# Side-chain substitutions in a minibinder against acylphosphatase

The target was an acylphosphatase from the bacterial candidate phyla, a member of a family of small enzymes that hydrolyse acyl phosphates. The site consisted mainly of one face of a helix and the loops beside it, and the binder was a helical protein of 77 residues.

Target sequence: MQAEVVVQGVVQGVGYRFFVLNQARLFDIKGYVRNLPDGSVEVVAEGEKGIVKDFVDRLRIGPLSAHVTGIDVKWHEKDSGFTEFRLRY

Starting binder sequence: NNLSLSEKKARLLEAIKRAKASTSRRERSFYEFAKDVAERALKLGEVNSMDDFARFIDSLPESDVDDLLAMAAEAAQ

Predicted structure:
């Protein structure tokens, strides 16, 4: 199961990407997180369906300094073969 | 915030040093996270010296430095 997530709000420069990296390690999620030019954050997450769903729910919270105003989630039944979770630029 | 990137990097190094010495659970958790990220970035089995952290930080773009500073500040609250 893969989720493609776009997180909108005050989410760049506030520790959000590293919050995501930390959560992905805790949930054993593979994929990546990156800042988008429009100020949003993109997250691609692969793993077991229930775990990926729980992980995505954590993205709505974010770290204390972030302010999430919207989240778009697209679900896919595919495996892109990610072997780790990385920051992407 | 009008700090230069070099000033931000110096503050991040100080924040890691402070977290390493801290008895706060939150600061120690931040330190262990920063250590893990540095170890993966430098491809070292263990990062302990402030010289290693400085090399890691020097390699970071400003957006990563901003994010890590925000995490350090949250851990210190």

All structures and outcomes described here were computed, and no affinity was measured.

The target helix presented the nonpolar F18 and L21, the polar N22, and two positive charges, R17 and R25. Just before it ran the G13–V14–G15 loop, while N35, the P63–L64–S65 loop and Y89 bordered the site.

In the starting model, binder helix 2 met the target helix through F33, D36 and R40. Binder helix 4 supplied most of the other contacts, from S63 beside target R17 to E74 beside target L64. Each mutant was made from the best design so far, called the baseline, and compared with it.

## R40S+A70L

The double mutant R40S+A70L had lower predicted affinity than the starting design. On binder helix 2, R40 had rested against target R25 despite their like charges, and on helix 4, A70 had touched target V14. One side chain became shorter and the other bulkier, but the mutant could not be placed reliably on the target, and neither substitution could be singled out. Both were discarded.

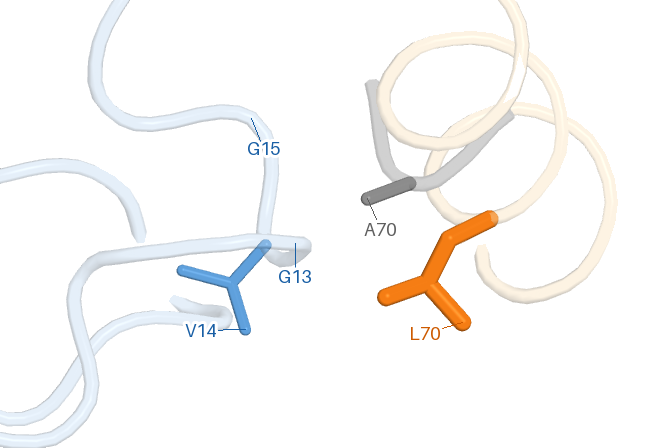
A70L beside target G13, V14 and G15, with the old side chain in gray, the new one in orange and target residues in blue. The close-ups each come from a single predicted structure, whose polar contacts are dashed; a bond that most other predictions lack is treated as absent in the text.

## V37L

Predicted binding was stronger with V37L, on helix 2. Valine had only grazed target F18, L21 and R25, whereas leucine settled against the F18 ring. Leucine reaches one carbon farther from the backbone, so it probably closed a gap and buried more nonpolar surface. This mutant became the baseline.

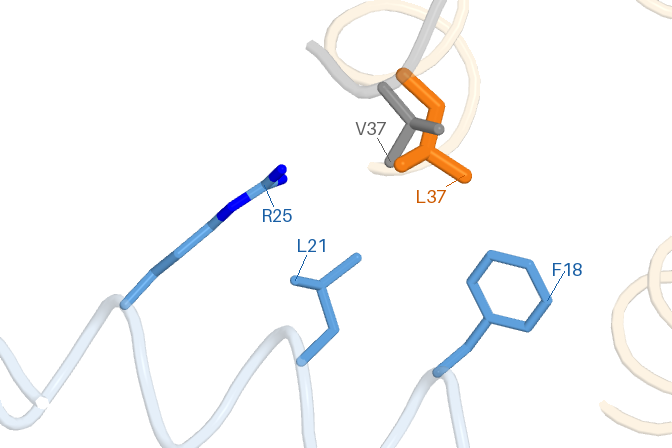
V37L with target F18, L21 and R25.

## L68Y+M71I

Combining L68Y+M71I on helix 4 made predicted binding much weaker. Binder L68 and M71 had both lain against target F18, and the mutant gave no dependable model of the complex. A large tyrosine ring might have crowded F18, and a branched isoleucine might have lacked methionine's flexible reach, but the pair did not separate these effects. The baseline was retained.

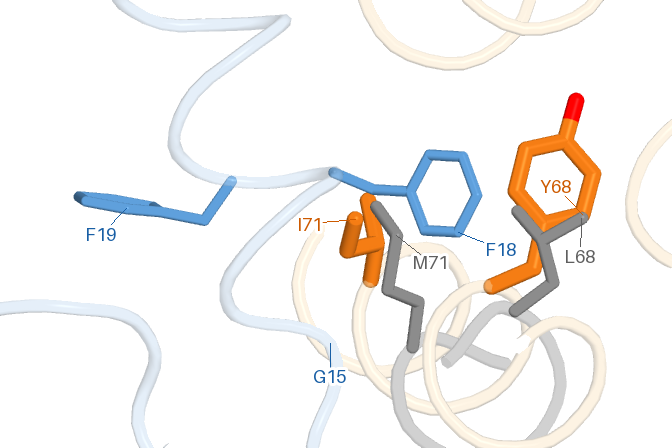
L68Y+M71I with target G15, F18 and F19.

## D67L

With D67L, also on helix 4, predicted affinity was far lower. The aspartate had hydrogen-bonded to the backbone of target G13, V14 and G15, formed a salt bridge with R17, and fitted against G15 and F18. Glycine-rich loops often cradle anions with their backbone NH groups. Leucine offers neither a charge nor a hydrogen-bond acceptor, which probably explained why no convincing complex emerged. D67 stayed.

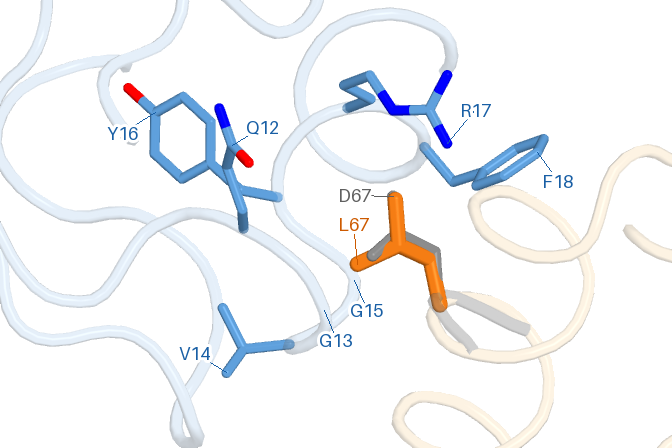
D67L laid onto the earlier design's pose, beside target residues Q12 through F18.

## R40Q

The helix 2 substitution R40Q weakened predicted binding. It removed a positive charge next to target R25 and introduced a hydrogen bond to that residue, an apparently favorable exchange, so the contacts did not readily explain the result. The packing of the long arginine side chain may have outweighed its repulsion. The baseline kept R40.

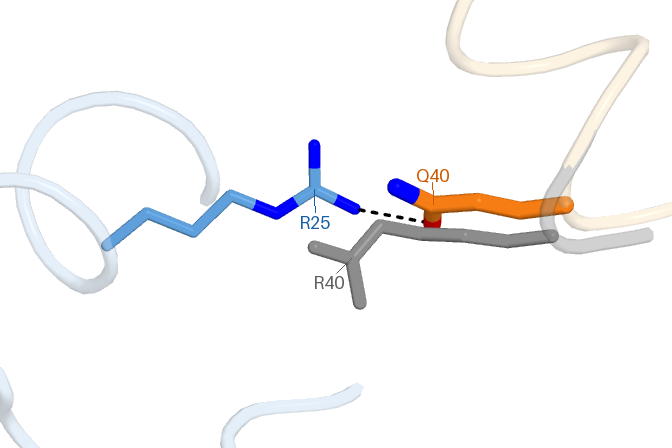
R40Q beside target R25.

## S63W

Predicted affinity fell with S63W, near the start of helix 4. Serine had hydrogen-bonded to target R17, with a backbone hydrogen bond also linking the two residues. The mutant's position on the target was uncertain, but the bulky indole may have been hard to accommodate at this polar contact. It was not carried forward.

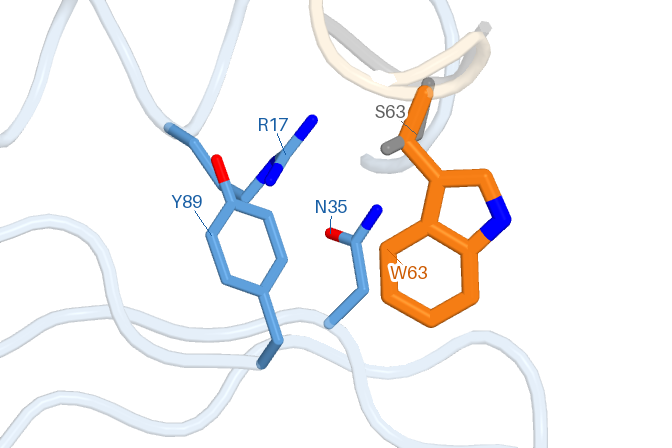
S63W with target R17, N35 and Y89.

## D36I+S63E

The pair D36I+S63E gave higher predicted affinity. On helix 2, I36 exchanged the aspartate's salt bridge with target R25 for packing against the same arginine. On helix 4, E63 kept the backbone hydrogen bond to target R17, formed a salt bridge with it, lay against R17 and Y89, and hydrogen-bonded to N35.

The longer, acidic glutamate appeared well matched to this basic region, although the gain could not be assigned to either substitution alone. Both entered the baseline.

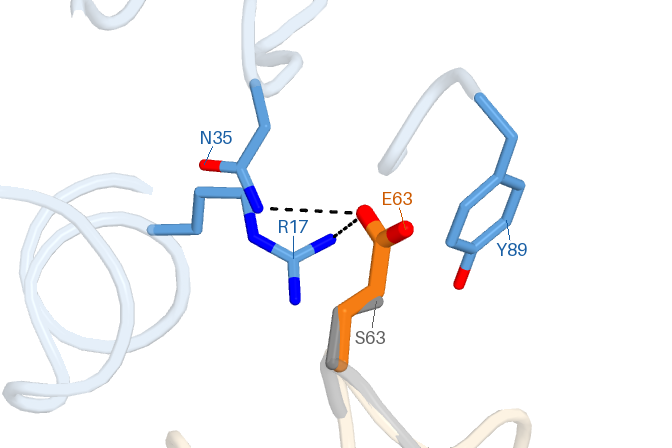
S63E with target R17, N35 and Y89.

## L68M+A70Q

Much weaker predicted binding followed from L68M+A70Q on helix 4. Methionine still touched target F18, as leucine had. Glutamine preserved the contact with target V14 and added packing and a hydrogen bond with S65, to which binder E74 also gained hydrogen bonds. These contacts did not account for the loss, a reminder that additional hydrogen bonds need not improve a design. Neither substitution was kept.

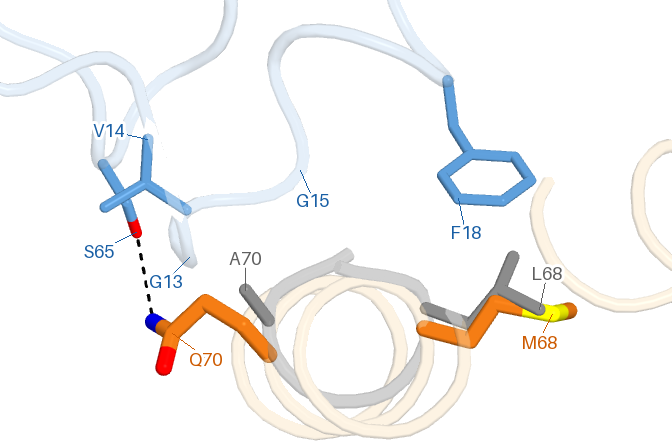
L68M+A70Q with target G13, V14, G15, F18 and S65.

## E63M+D66F

Predicted affinity was about the same after E63M+D66F on helix 4. M63 gave up the glutamate's salt bridge and hydrogen bonds and only brushed target G13, R17 and N35. F66, like the aspartate before it, scarcely reached target G13, while binder D67 gained packing against that glycine. Either the E63 interactions were dispensable or other changes offset their loss. The baseline remained in place.

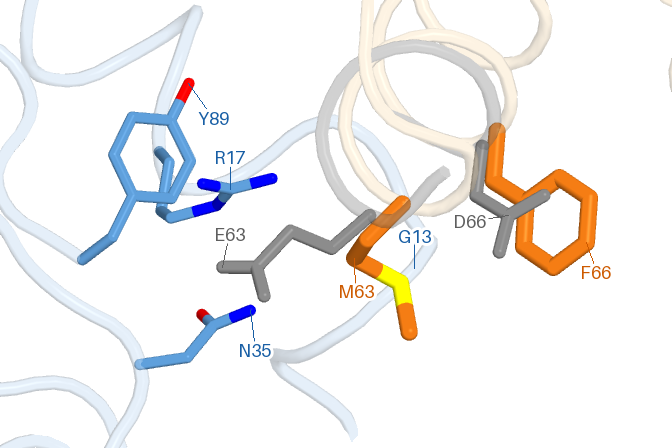
E63M+D66F with target G13, R17, N35 and Y89.

## N2P+A70V

The mutant N2P+A70V was predicted to bind more strongly. Position 2, in the binder's N-terminal loop, made no persistent target contact before or after. On helix 4, valine maintained alanine's contact with target V14, and binder E74 exchanged a hydrogen bond to the backbone of target L64 for bonds to the backbone and side chain of S65.

A slightly larger nonpolar group against V14 was a plausible cause, though a contribution from proline could not be excluded. Both substitutions were carried forward.

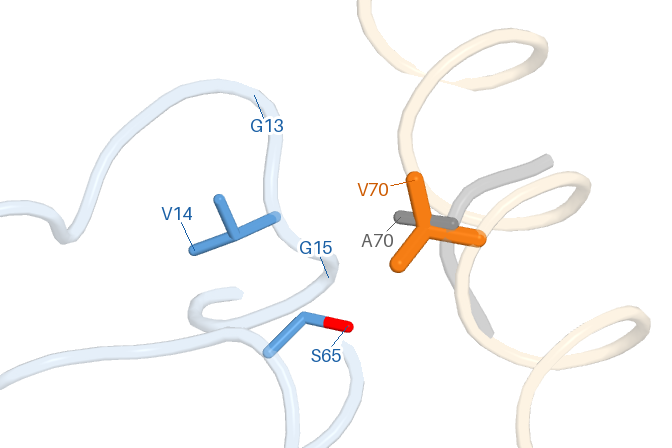
A70V with target G13, V14, G15 and S65.

## L68Y

Introduced alone, L68Y lowered predicted affinity sharply. Leucine had sat against target F18, and with tyrosine no reliable binding arrangement was found. The space between helix 4 and F18 probably could not accept a larger, rigid ring with a polar tip. Tyrosine could therefore have accounted for the earlier L68Y+M71I result, leaving the effect of M71I unknown. L68 was retained.

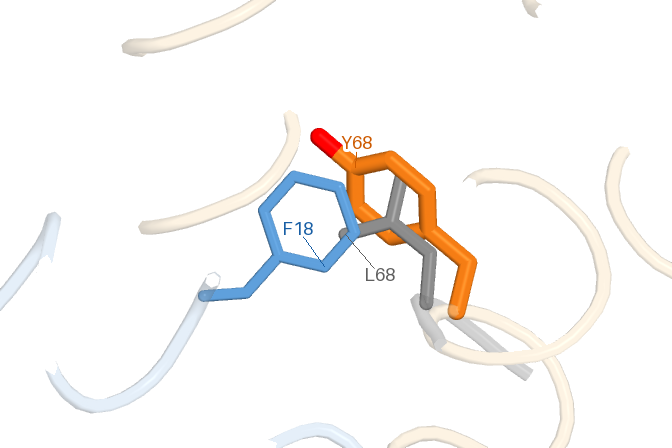
L68Y beside target F18.

## D67A

Predicted binding was far weaker for D67A. In this baseline, the helix 4 aspartate had hydrogen-bonded to the backbone of target G15, contacted G15 and F18, and paired with R17. The alanine mutant had no well-defined placement. Because both a small and a larger nonpolar replacement had now caused large losses, the missing carboxylate was a likelier cause than crowding. The substitution was rejected.

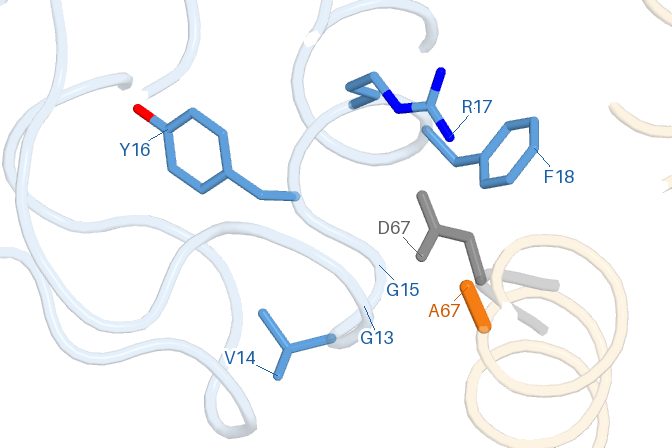
D67A with target residues G13 through F18.

## A34L

On helix 2, A34L raised predicted affinity. Neither alanine nor leucine made steady contact with the target, so the interface offered no direct explanation. Leucine might have improved packing within the binder and steadied the helix carrying F33 and L37. The mutant became the new baseline.

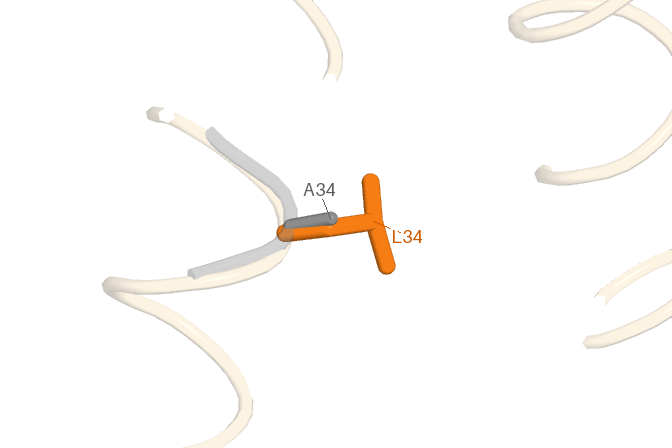
A34L, with no target residue close enough to be drawn.

## D64E+L68V

Together, D64E+L68V on helix 4 produced much lower predicted affinity. D64 had formed a salt bridge with target R17, hydrogen-bonded to Y89, and nestled against F18 and Y89, while L68 had also touched F18. The mutant complex was too uncertain to interpret. Each substitution preserved chemical character but altered length, suggesting that geometry mattered at one or both positions. Both were dropped.

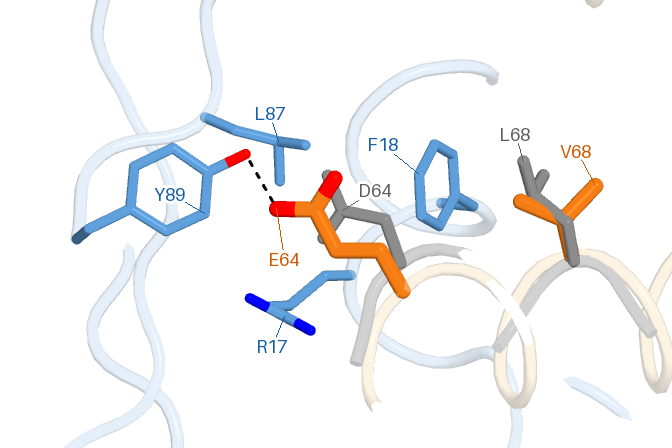
D64E+L68V with target R17, F18, L87 and Y89.

## K9R

The helix 1 substitution K9R left predicted binding essentially unchanged. Neither basic side chain made a lasting contact with the target. Elsewhere, the model lost the hydrogen bonds from binder D67 to the backbone of target G13 and G15, suggesting that these individual bonds could vary between similarly rated models. K9R was not adopted.

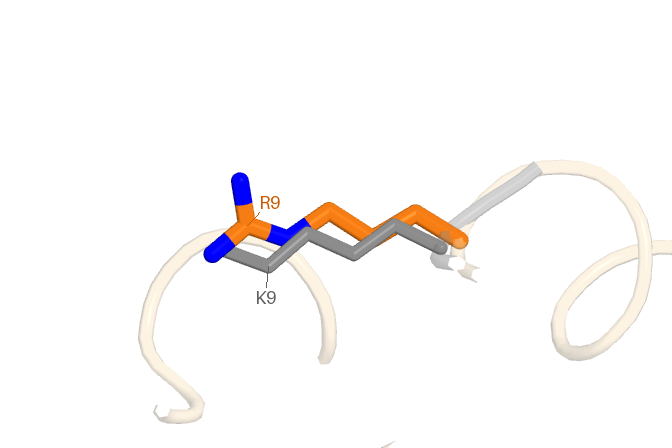
K9R, with no target residue near enough to be shown.

## L37G+E63R

A large drop in predicted affinity accompanied L37G+E63R. L37 had contacted target F18, and E63 had engaged R17 and N35. Glycine removed the nonpolar side chain and may have loosened helix 2, while arginine on helix 4 could have been repelled by target R17. With two changes and no trustworthy model of the complex, the cause remained unresolved. The baseline stood.

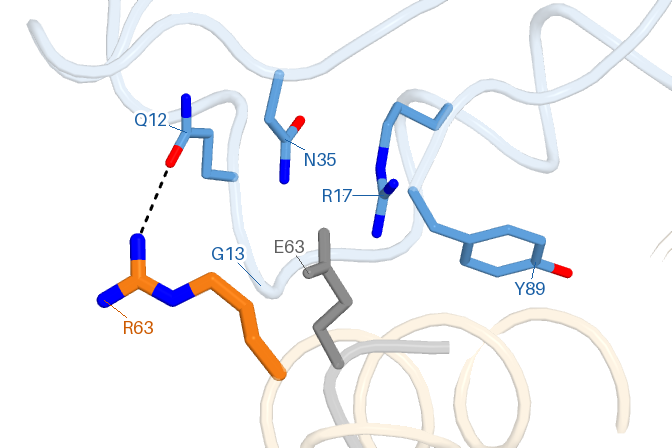
E63R with target Q12, G13, R17, N35 and Y89.

## F33N+E63V

For F33N+E63V, predicted binding was much weaker. On helix 2, F33 had spanned target F18, L21 and N22, a surface that a small, polar asparagine was unlikely to cover. On helix 4, valine could not reproduce glutamate's salt bridge to target R17 or its hydrogen bond to N35.

The mutant had no clear docking position and was set aside. The earlier tolerance of E63M+D66F cast suspicion on F33N, but valine is less favorable in helices than methionine and could also have contributed.

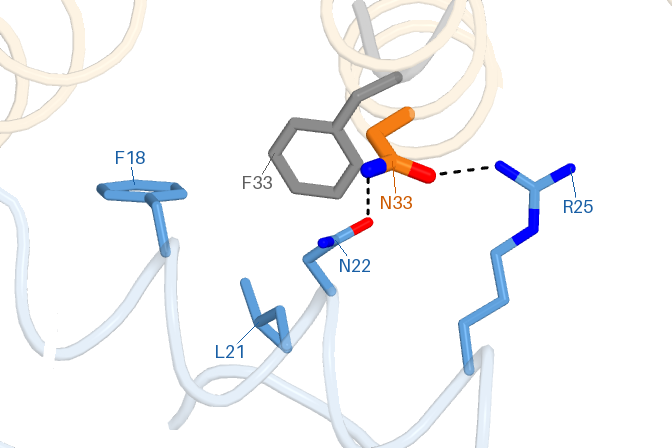
F33N with target F18, L21, N22 and R25.

## D64L

The single substitution D64L gave far lower predicted affinity. Leucine could in principle have preserved the helix 4 aspartate's packing with target F18 and Y89, but not its salt bridge to R17 or hydrogen bond to Y89. No reliable complex was obtained, consistent with a need for those polar interactions. D64 was kept.

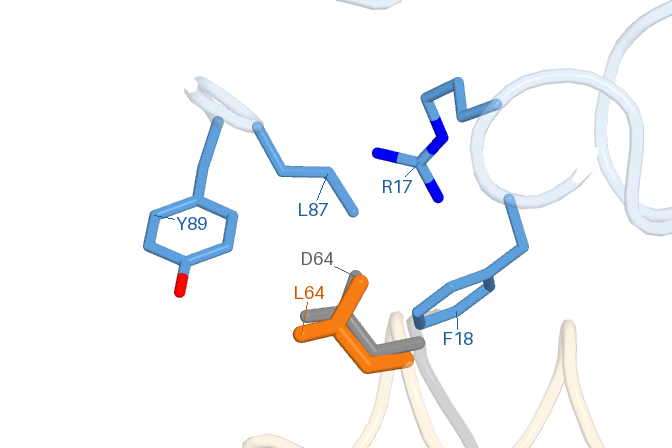
D64L with target R17, F18, L87 and Y89.

## L68V+V70L

Predicted binding weakened greatly with L68V+V70L, which exchanged two side chains on helix 4. Binder position 68 still met target F18, and position 70 still met V14, so the contacts alone did not explain the loss. Valine may have been too short at the first position, or leucine too large at the second. Each had appeared in an earlier unfavorable pair, but neither was tested alone. The baseline was unchanged.

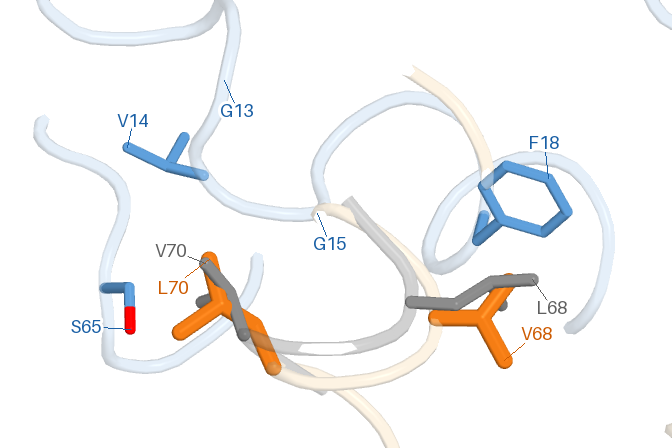
L68V+V70L with target G13, V14, G15, F18 and S65.

## N2P+A34L+D36I+V37L+S63E+A70V

The best design overall was the baseline established by A34L, carrying these six substitutions. Its predicted affinity was far higher than that of the starting design, and its interface was modelled with confidence.

Final binder sequence: NPLSLSEKKARLLEAIKRAKASTSRRERSFYEFLKILAERALKLGEVNSMDDFARFIDSLPEEDVDDLLVMAAEAAQ

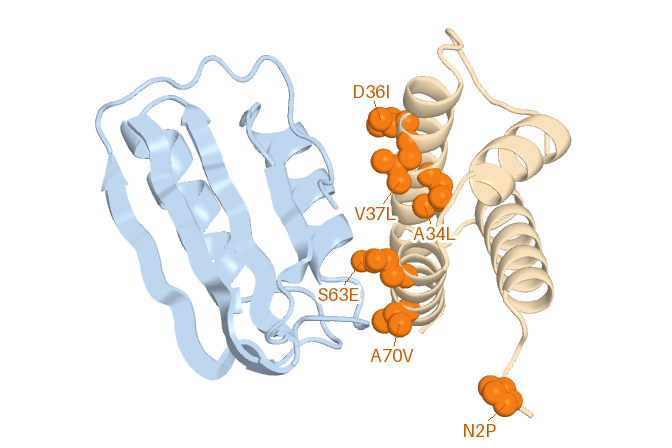
The final complex, with the target in pale blue, the binder in pale orange and side chains that differ from the start as orange spheres.

## What the predictions favored against this target

The predictions favored aspartates at binder positions 64 and 67. Both paired with target R17, with D64 also hydrogen-bonding to Y89 and D67 to the G13–G15 backbone. Every nonpolar replacement tried at either position was very costly. Glutamate suited binder position 63, beside target R17 and N35, although methionine was tolerated in one pair. Tryptophan was unfavorable there.

Around target F18, the preferred surface was nonpolar, built from binder F33, L37, L68 and M71. Leucine outperformed valine at 37 and tyrosine at 68, and every paired change involving L68 also sharply lowered predicted affinity. Isoleucine at 36 and valine at 70, against target R25 and V14 respectively, each belonged to a favorable pair. Leucine at 34 helped without any steady target contact.

The predictions thus favored keeping both aspartates and a closely fitted nonpolar cluster around F18. They argued against shrinking that cluster, adding an aromatic ring at 68, or assuming that a new hydrogen bond or the removal of a like charge, as in R40Q, would be an improvement.